A nanobody against a bacterial HicB family protein

The surface this nanobody covers is the exposed edge of a beta sheet and the helix lying beside it, a largely hydrophobic patch with acidic residues around its rim. It belongs to a putative RNase H-like HicB family nuclease from bacteria.

Target sequence: MKGYVVVFEGDEASGYSAYSPDLPGVIAAGDTRGETEQLMWEAMIEHVAALREMGESVPEPATCADATVVDISAA

Starting nanobody: QVQLVESGGGVVQTGDSLMLSCTVSGHTLRNSAYGWFRQTPRKQREFVAAIADIGDITIYGNSVKGRFTVSRDNAKNMVYLRMNSLKPEDTAVYFCAVREGRRLVLLLAENYNYWGQGTQVTVSS

A model of the two together, with the target as the first chain:
């Protein structure tokens, strides 16, 4: 069973933000990576609860994610 | 103080298009999201669409997907709702709203801090 992918962006100087491709109505932002992760977890739970209360279907996790670093300076 | 003013409402016919605008004045905080909601006399307020500046996220209510487009112009502090293929069921007062803060659940009206006064859209048969 797949979980929801969460993407984190940012750094300690500018702060972090998070979103999930399969739950587009949820975003979080915080000063640290850990704070942002906690906020995102809480927001995802709240969002799913809101969808159910509204009678909407909850999107299933469908996104596969991978990441790599491409060094363009050698091209 | 943050203020929102909707414009562009009016009376149109089934199948027409209309674009609503929301002018946002006052301070705009980082990680803000903007939502459009609509209200009819007989129904509870319905989520229409939302746009957030993080990740360029847009989301639409099921009844308007494929027909409505939300967008923003940060330089002008404007949020837009383009409504295509309008139906009589789209008749409502449309409100724009903004949420400032670190956690944004865009579907919930209760998460939006500031609201406009609303603009009437009426779609005739």

Numbering is sequential along each chain rather than by an antibody scheme. All structures and rankings here are computed, and none has been checked by experiment.

At the start, CDR3 residues R102, L104 and L106 make backbone hydrogen bonds to target A29, I27 and G25, while R103, V105, L107 and L108 face the target helix. CDR2 covers the sheet near target I27, with CDR1 alongside. Each mutant is built on the running best and compared with it.

R103K ranks about level with the starting design. Binder R103 touches target E42 and A43 and forms a salt bridge with E46. Lysine keeps the charge, but this mutant cannot be placed reliably on the target, so whether it keeps the bridge is unknown. The starting design stays.

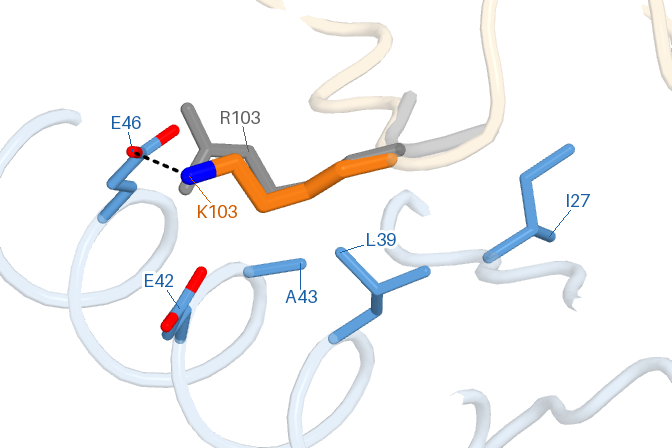
R103K near target E42, A43 and E46, with the old side chain gray, the new one orange and target residues blue. Here and below, any dashes link polar atoms that lie close in one sampled model; the description keeps to bonds found in a majority of the models.

I59V+L107I is predicted to be harmless, but is not kept. In CDR2, V59 still meets target P24 and adds G25, while I107 lies against target H47 and L51 as leucine did. Similar aliphatic side chains seem to do much the same job.

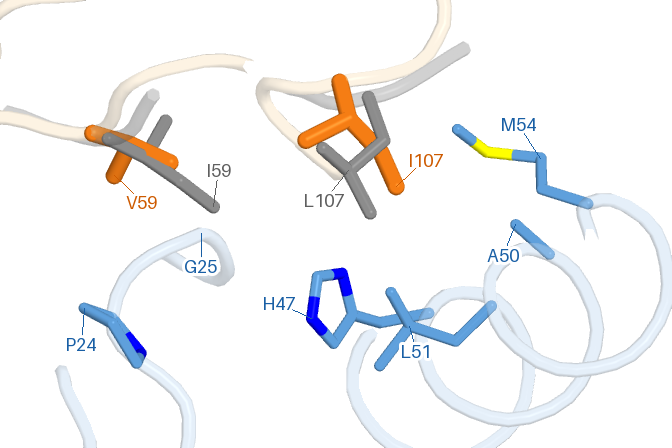
L107I and I59V with target P24, G25, H47 and L51.

R30S leaves the ranking essentially unchanged. The CDR1 arginine hydrogen-bonds to the backbone of target S14, and the mutant's docking is too uncertain to show what serine does instead. It is set aside.

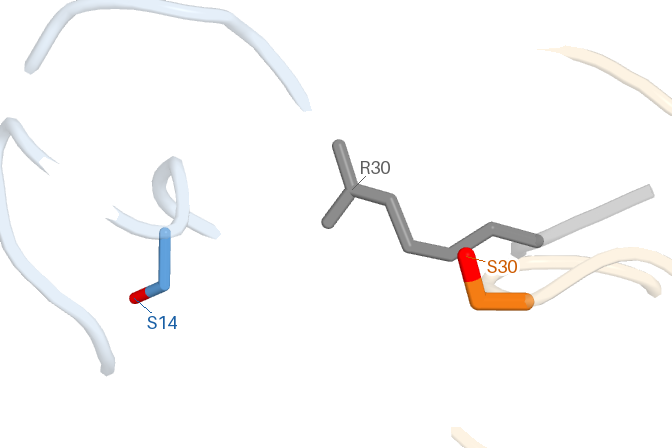
R30S beside target S14.

I59V+L108D also ranks about the same. It puts an acid where binder L108 touches target E46 and A50, which looks chemically unfavorable, but without a dependable pose the contacts cannot explain the neutral result. The starting design remains the running best.

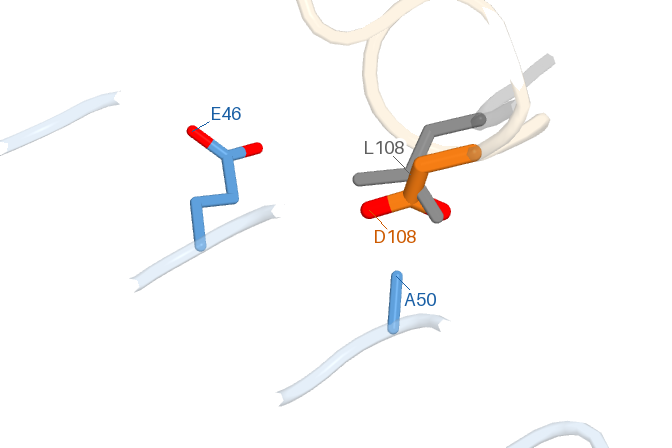
L108D beside target E46 and A50.

G55R+L104I+V105L is predicted to bind more tightly and becomes the running best. Where glycine made no lasting contact, R55 reaches target Y19 and forms a salt bridge with E9. L105 keeps valine's contacts with target A43, E46 and H47 and extends to V26, spanning helix and strand. I104 retains the backbone bond to target I27 but loses the packing against it. The new bridge and the longer leucine are plausible sources of the gain, though neither is tested alone.

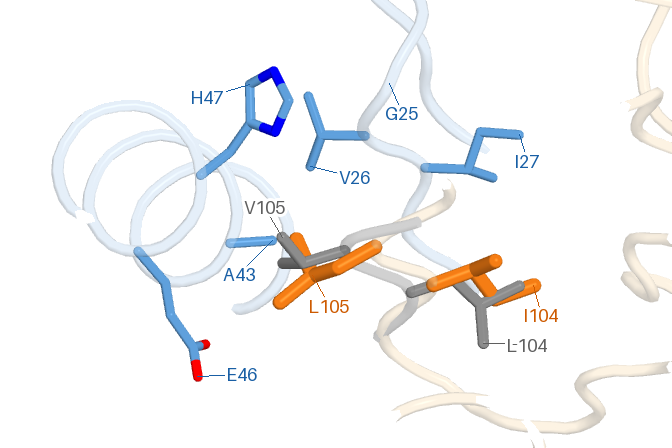
V105L and L104I with target V26, I27, A43, E46 and H47.

I59P+R102K+L106F ranks lower and is dropped. K102 preserves the backbone bond to target A29 and the salt bridge to E35, adding another to D31, and F106 adds contact with target I27. But P59 only grazes target P24, and binder residues N31, I54 and R55 each lose a contact. Proline may unsettle CDR2, although the three substitutions cannot be separated.

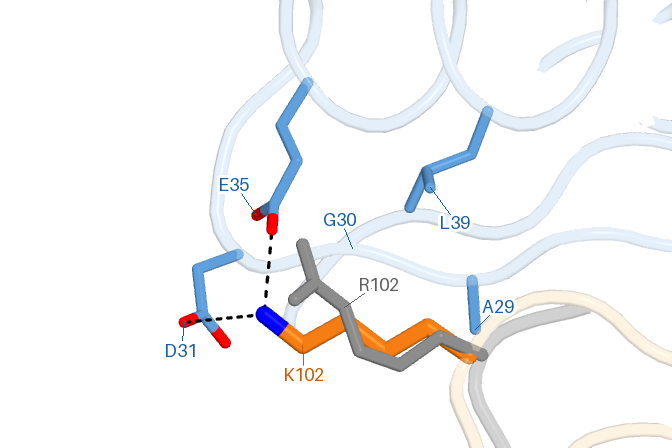
R102K with target A29, D31, E35 and L39.

N111K is predicted to be harmful and is not kept. The asparagine, late in CDR3, has no persistent partner, whereas lysine forms a salt bridge with target E46, and binder R30 gains a hydrogen bond to target S17. These contacts do not explain the decline, but they show that an extra charge pair is no guarantee of a better rank.

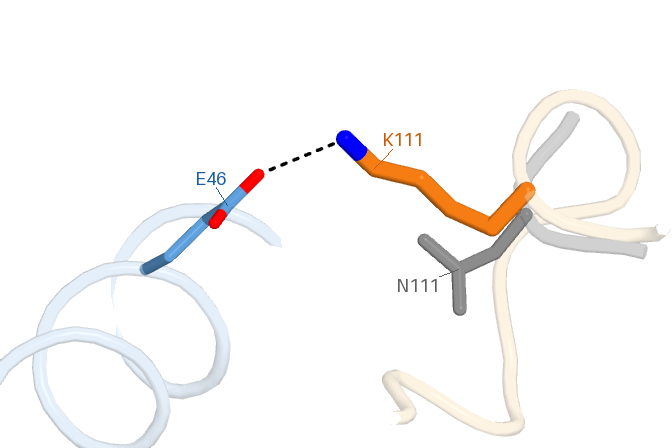
N111K beside target E46.

N31H+R102V+R103L ranks far worse and is discarded. The two CDR3 arginines had bridged to target E35, E42 and E46, and binder N31 had touched target S17 and A29. No reliable complex emerges for the mutant. Removing both positive charges facing an acidic helix may be too much, but no single substitution can be blamed.

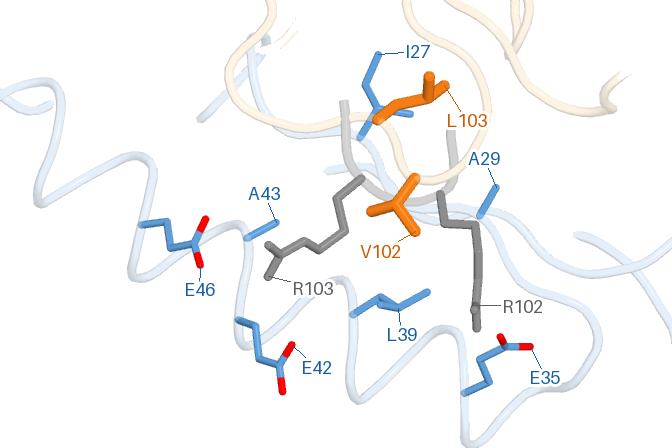
R103L and R102V with target E35, L39, E42 and E46.

R103I+I104L ranks higher and is carried forward. I103 gives up the salt bridges to target E42 and E46 while staying against L39 and A43, and the restored L104 regains its packing with target I27. Binder N31 loses its bond to target S17. Those bridges are evidently dispensable here, perhaps because a nonpolar side chain suits the L39 and A43 patch, though the gain could also come from L104.

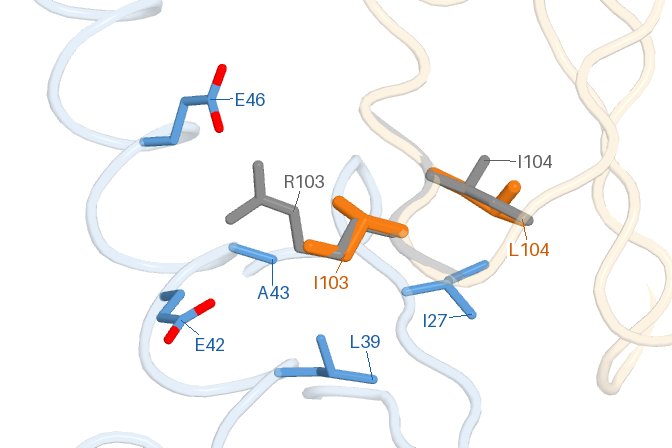
R103I and I104L with target I27, L39, E42, A43 and E46.

N31Y+L106M makes no real difference to the ranking. Y31 touches target A29 as asparagine did, and M106 keeps both the backbone bond and the packing at target G25. A main-chain bond can survive a change of side chain, which may explain the tolerance. The running best stands.

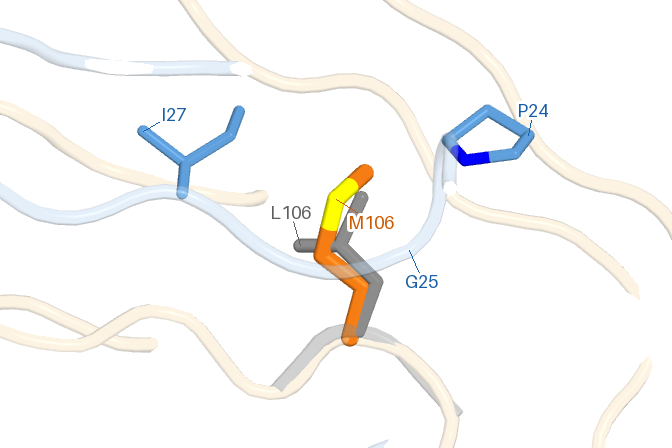
L106M with target P24, G25 and I27.

N31R+I103R+L105V is predicted to bind much more weakly and is rejected. R31 gains a hydrogen bond to the backbone of target S14, and R103 recovers its bridge to E46. However, position 103 loses target L39, and the shorter V105 no longer reaches V26. The new polar contacts apparently fail to make up for thinner hydrophobic packing, though the CDR1 change may contribute too.

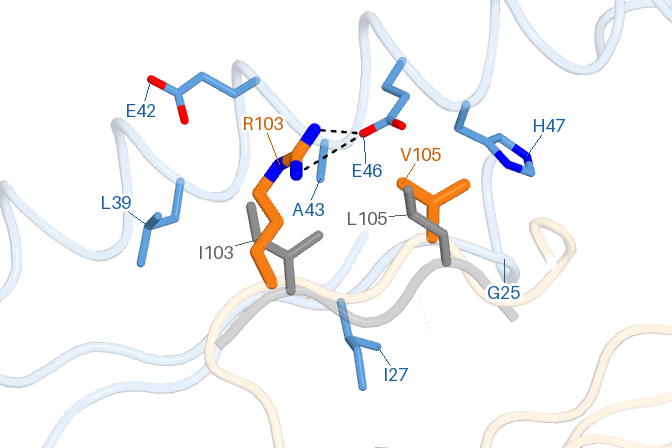
L105V and I103R with target L39, E42, A43, E46 and H47.

R99L is predicted to be helpful and joins the running best. Neither arginine nor leucine at this position near the base of CDR3 makes sustained contact with the target, so the interface offers no explanation. An effect on the loop's own conformation is one possibility.

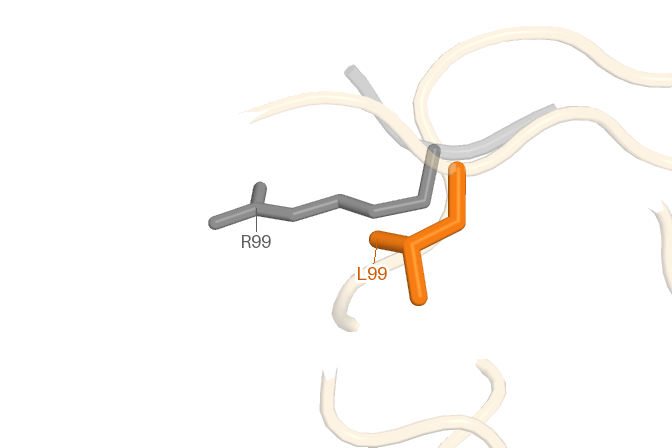
R99L, with no target residue close enough to be drawn.

N31Y+I54V+L107M ranks on a par with the running best and is not adopted. Y31 adds target S17 to its contact with A29, V54 keeps I27 but loses Y19, and M107 keeps L51 but loses H47. The small gain and losses may offset one another.

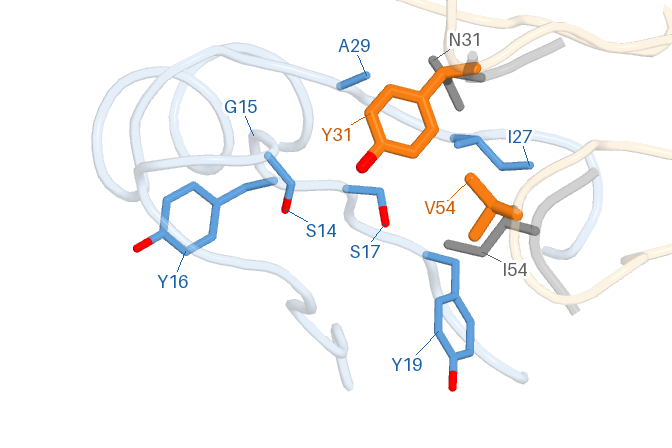
N31Y and I54V with target S17, Y19, I27 and A29.

T58W+R102I+L105T ranks far lower, with no trustworthy pose, and is dropped. Bulky tryptophan replaces a CDR2 threonine that only brushed target P24. Isoleucine cannot reproduce the R102 salt bridge to target E35, and threonine is shorter and more polar than the leucine lying between target V26 and the helix. Any of these could be responsible.

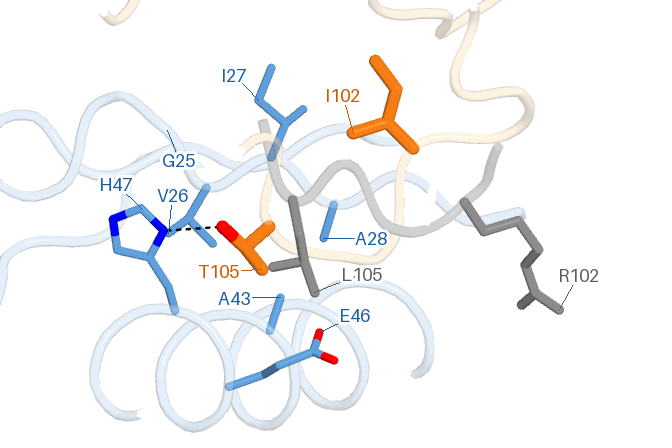
L105T and R102I with target V26, A28, A43, E46 and H47.

A33V+I54V+L107M ranks better and becomes the running best. Like the alanine before it, V33 in CDR1 makes no steady target contact. V54 holds both target Y19 and I27, M107 touches L51 but not H47, and binder L106 gains target I27. The same I54V+L107M pair was neutral alongside N31Y, so V33 may help indirectly by positioning the loops, or Y31 may have masked a benefit.

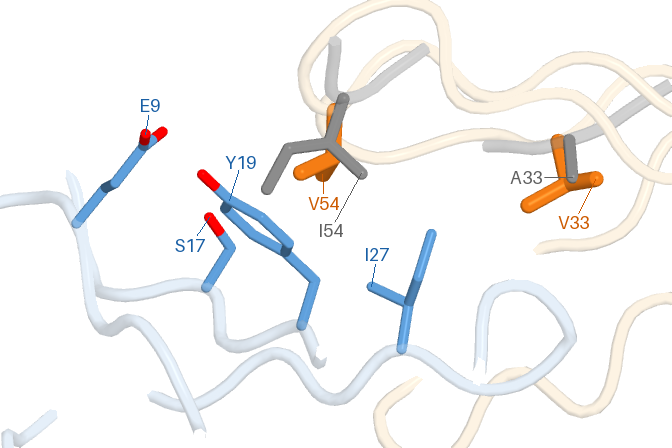
I54V and A33V with target S17, Y19 and I27.

N31G+I57V+L105Q is predicted to be very harmful and is not kept. Glycine removes the side chain next to target A29, valine shortens a CDR2 residue covering target Y19, P24 and I27, and glutamine brings a polar amide to the site between target V26 and the helix. The mutant has no well-defined pose. Losing L105 is a reasonable suspect, but it does not happen in isolation.

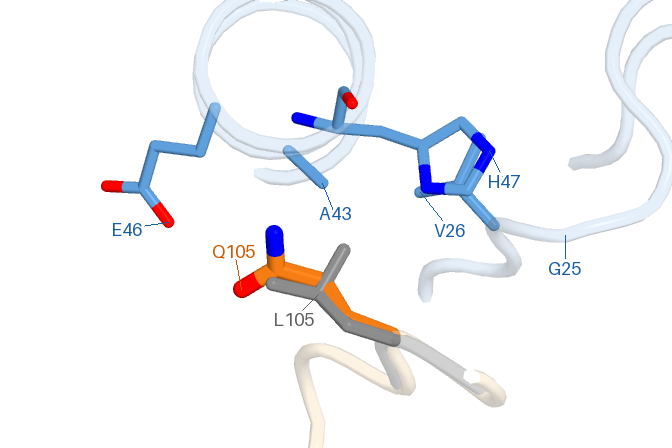
L105Q with target V26, A43, E46 and H47.

The best design overall carries A33V+I54V+G55R+R99L+R103I+V105L+L107M relative to the start. It ranks far higher than the starting nanobody, and its interface is predicted with confidence.

Final nanobody: QVQLVESGGGVVQTGDSLMLSCTVSGHTLRNSVYGWFRQTPRKQREFVAAIADVRDITIYGNSVKGRFTVSRDNAKNMVYLRMNSLKPEDTAVYFCAVLEGRILLLMLAENYNYWGQGTQVTVSS

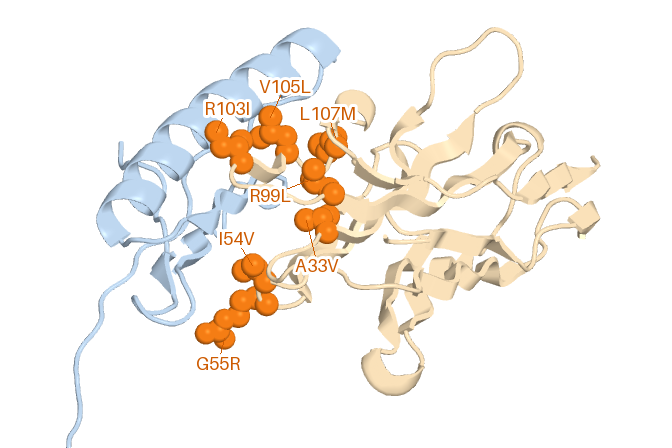
The final complex, with the target pale blue, the binder pale orange and side chains that differ from the start as orange spheres.

For this target, the predictions favor a CDR3 that pairs with the sheet edge, using the backbone of binder positions 102, 104 and 106 against target A29, I27 and G25, and presents nonpolar side chains to the helix. That means isoleucine at 103 against target L39 and A43, leucine at 104 against I27, and leucine at 105 reaching from V26 to H47. Positions 106 and 107 accept leucine or methionine. In CDR2, aliphatic residues at 54, 57 and 59 cover target Y19, P24 and I27. The favored positive charges are binder R55 facing target E9 and R102 facing E35. Positions without direct contact deserve attention too, as leucine at 99 shows.

The predictions argue against adding a lysine at 111 to reach target E46. They also discourage nonpolar residues at 102 and shorter or polar ones at 105: from the point where L105 arrives, every mutant with such a change ranks far worse, although each carries other substitutions as well.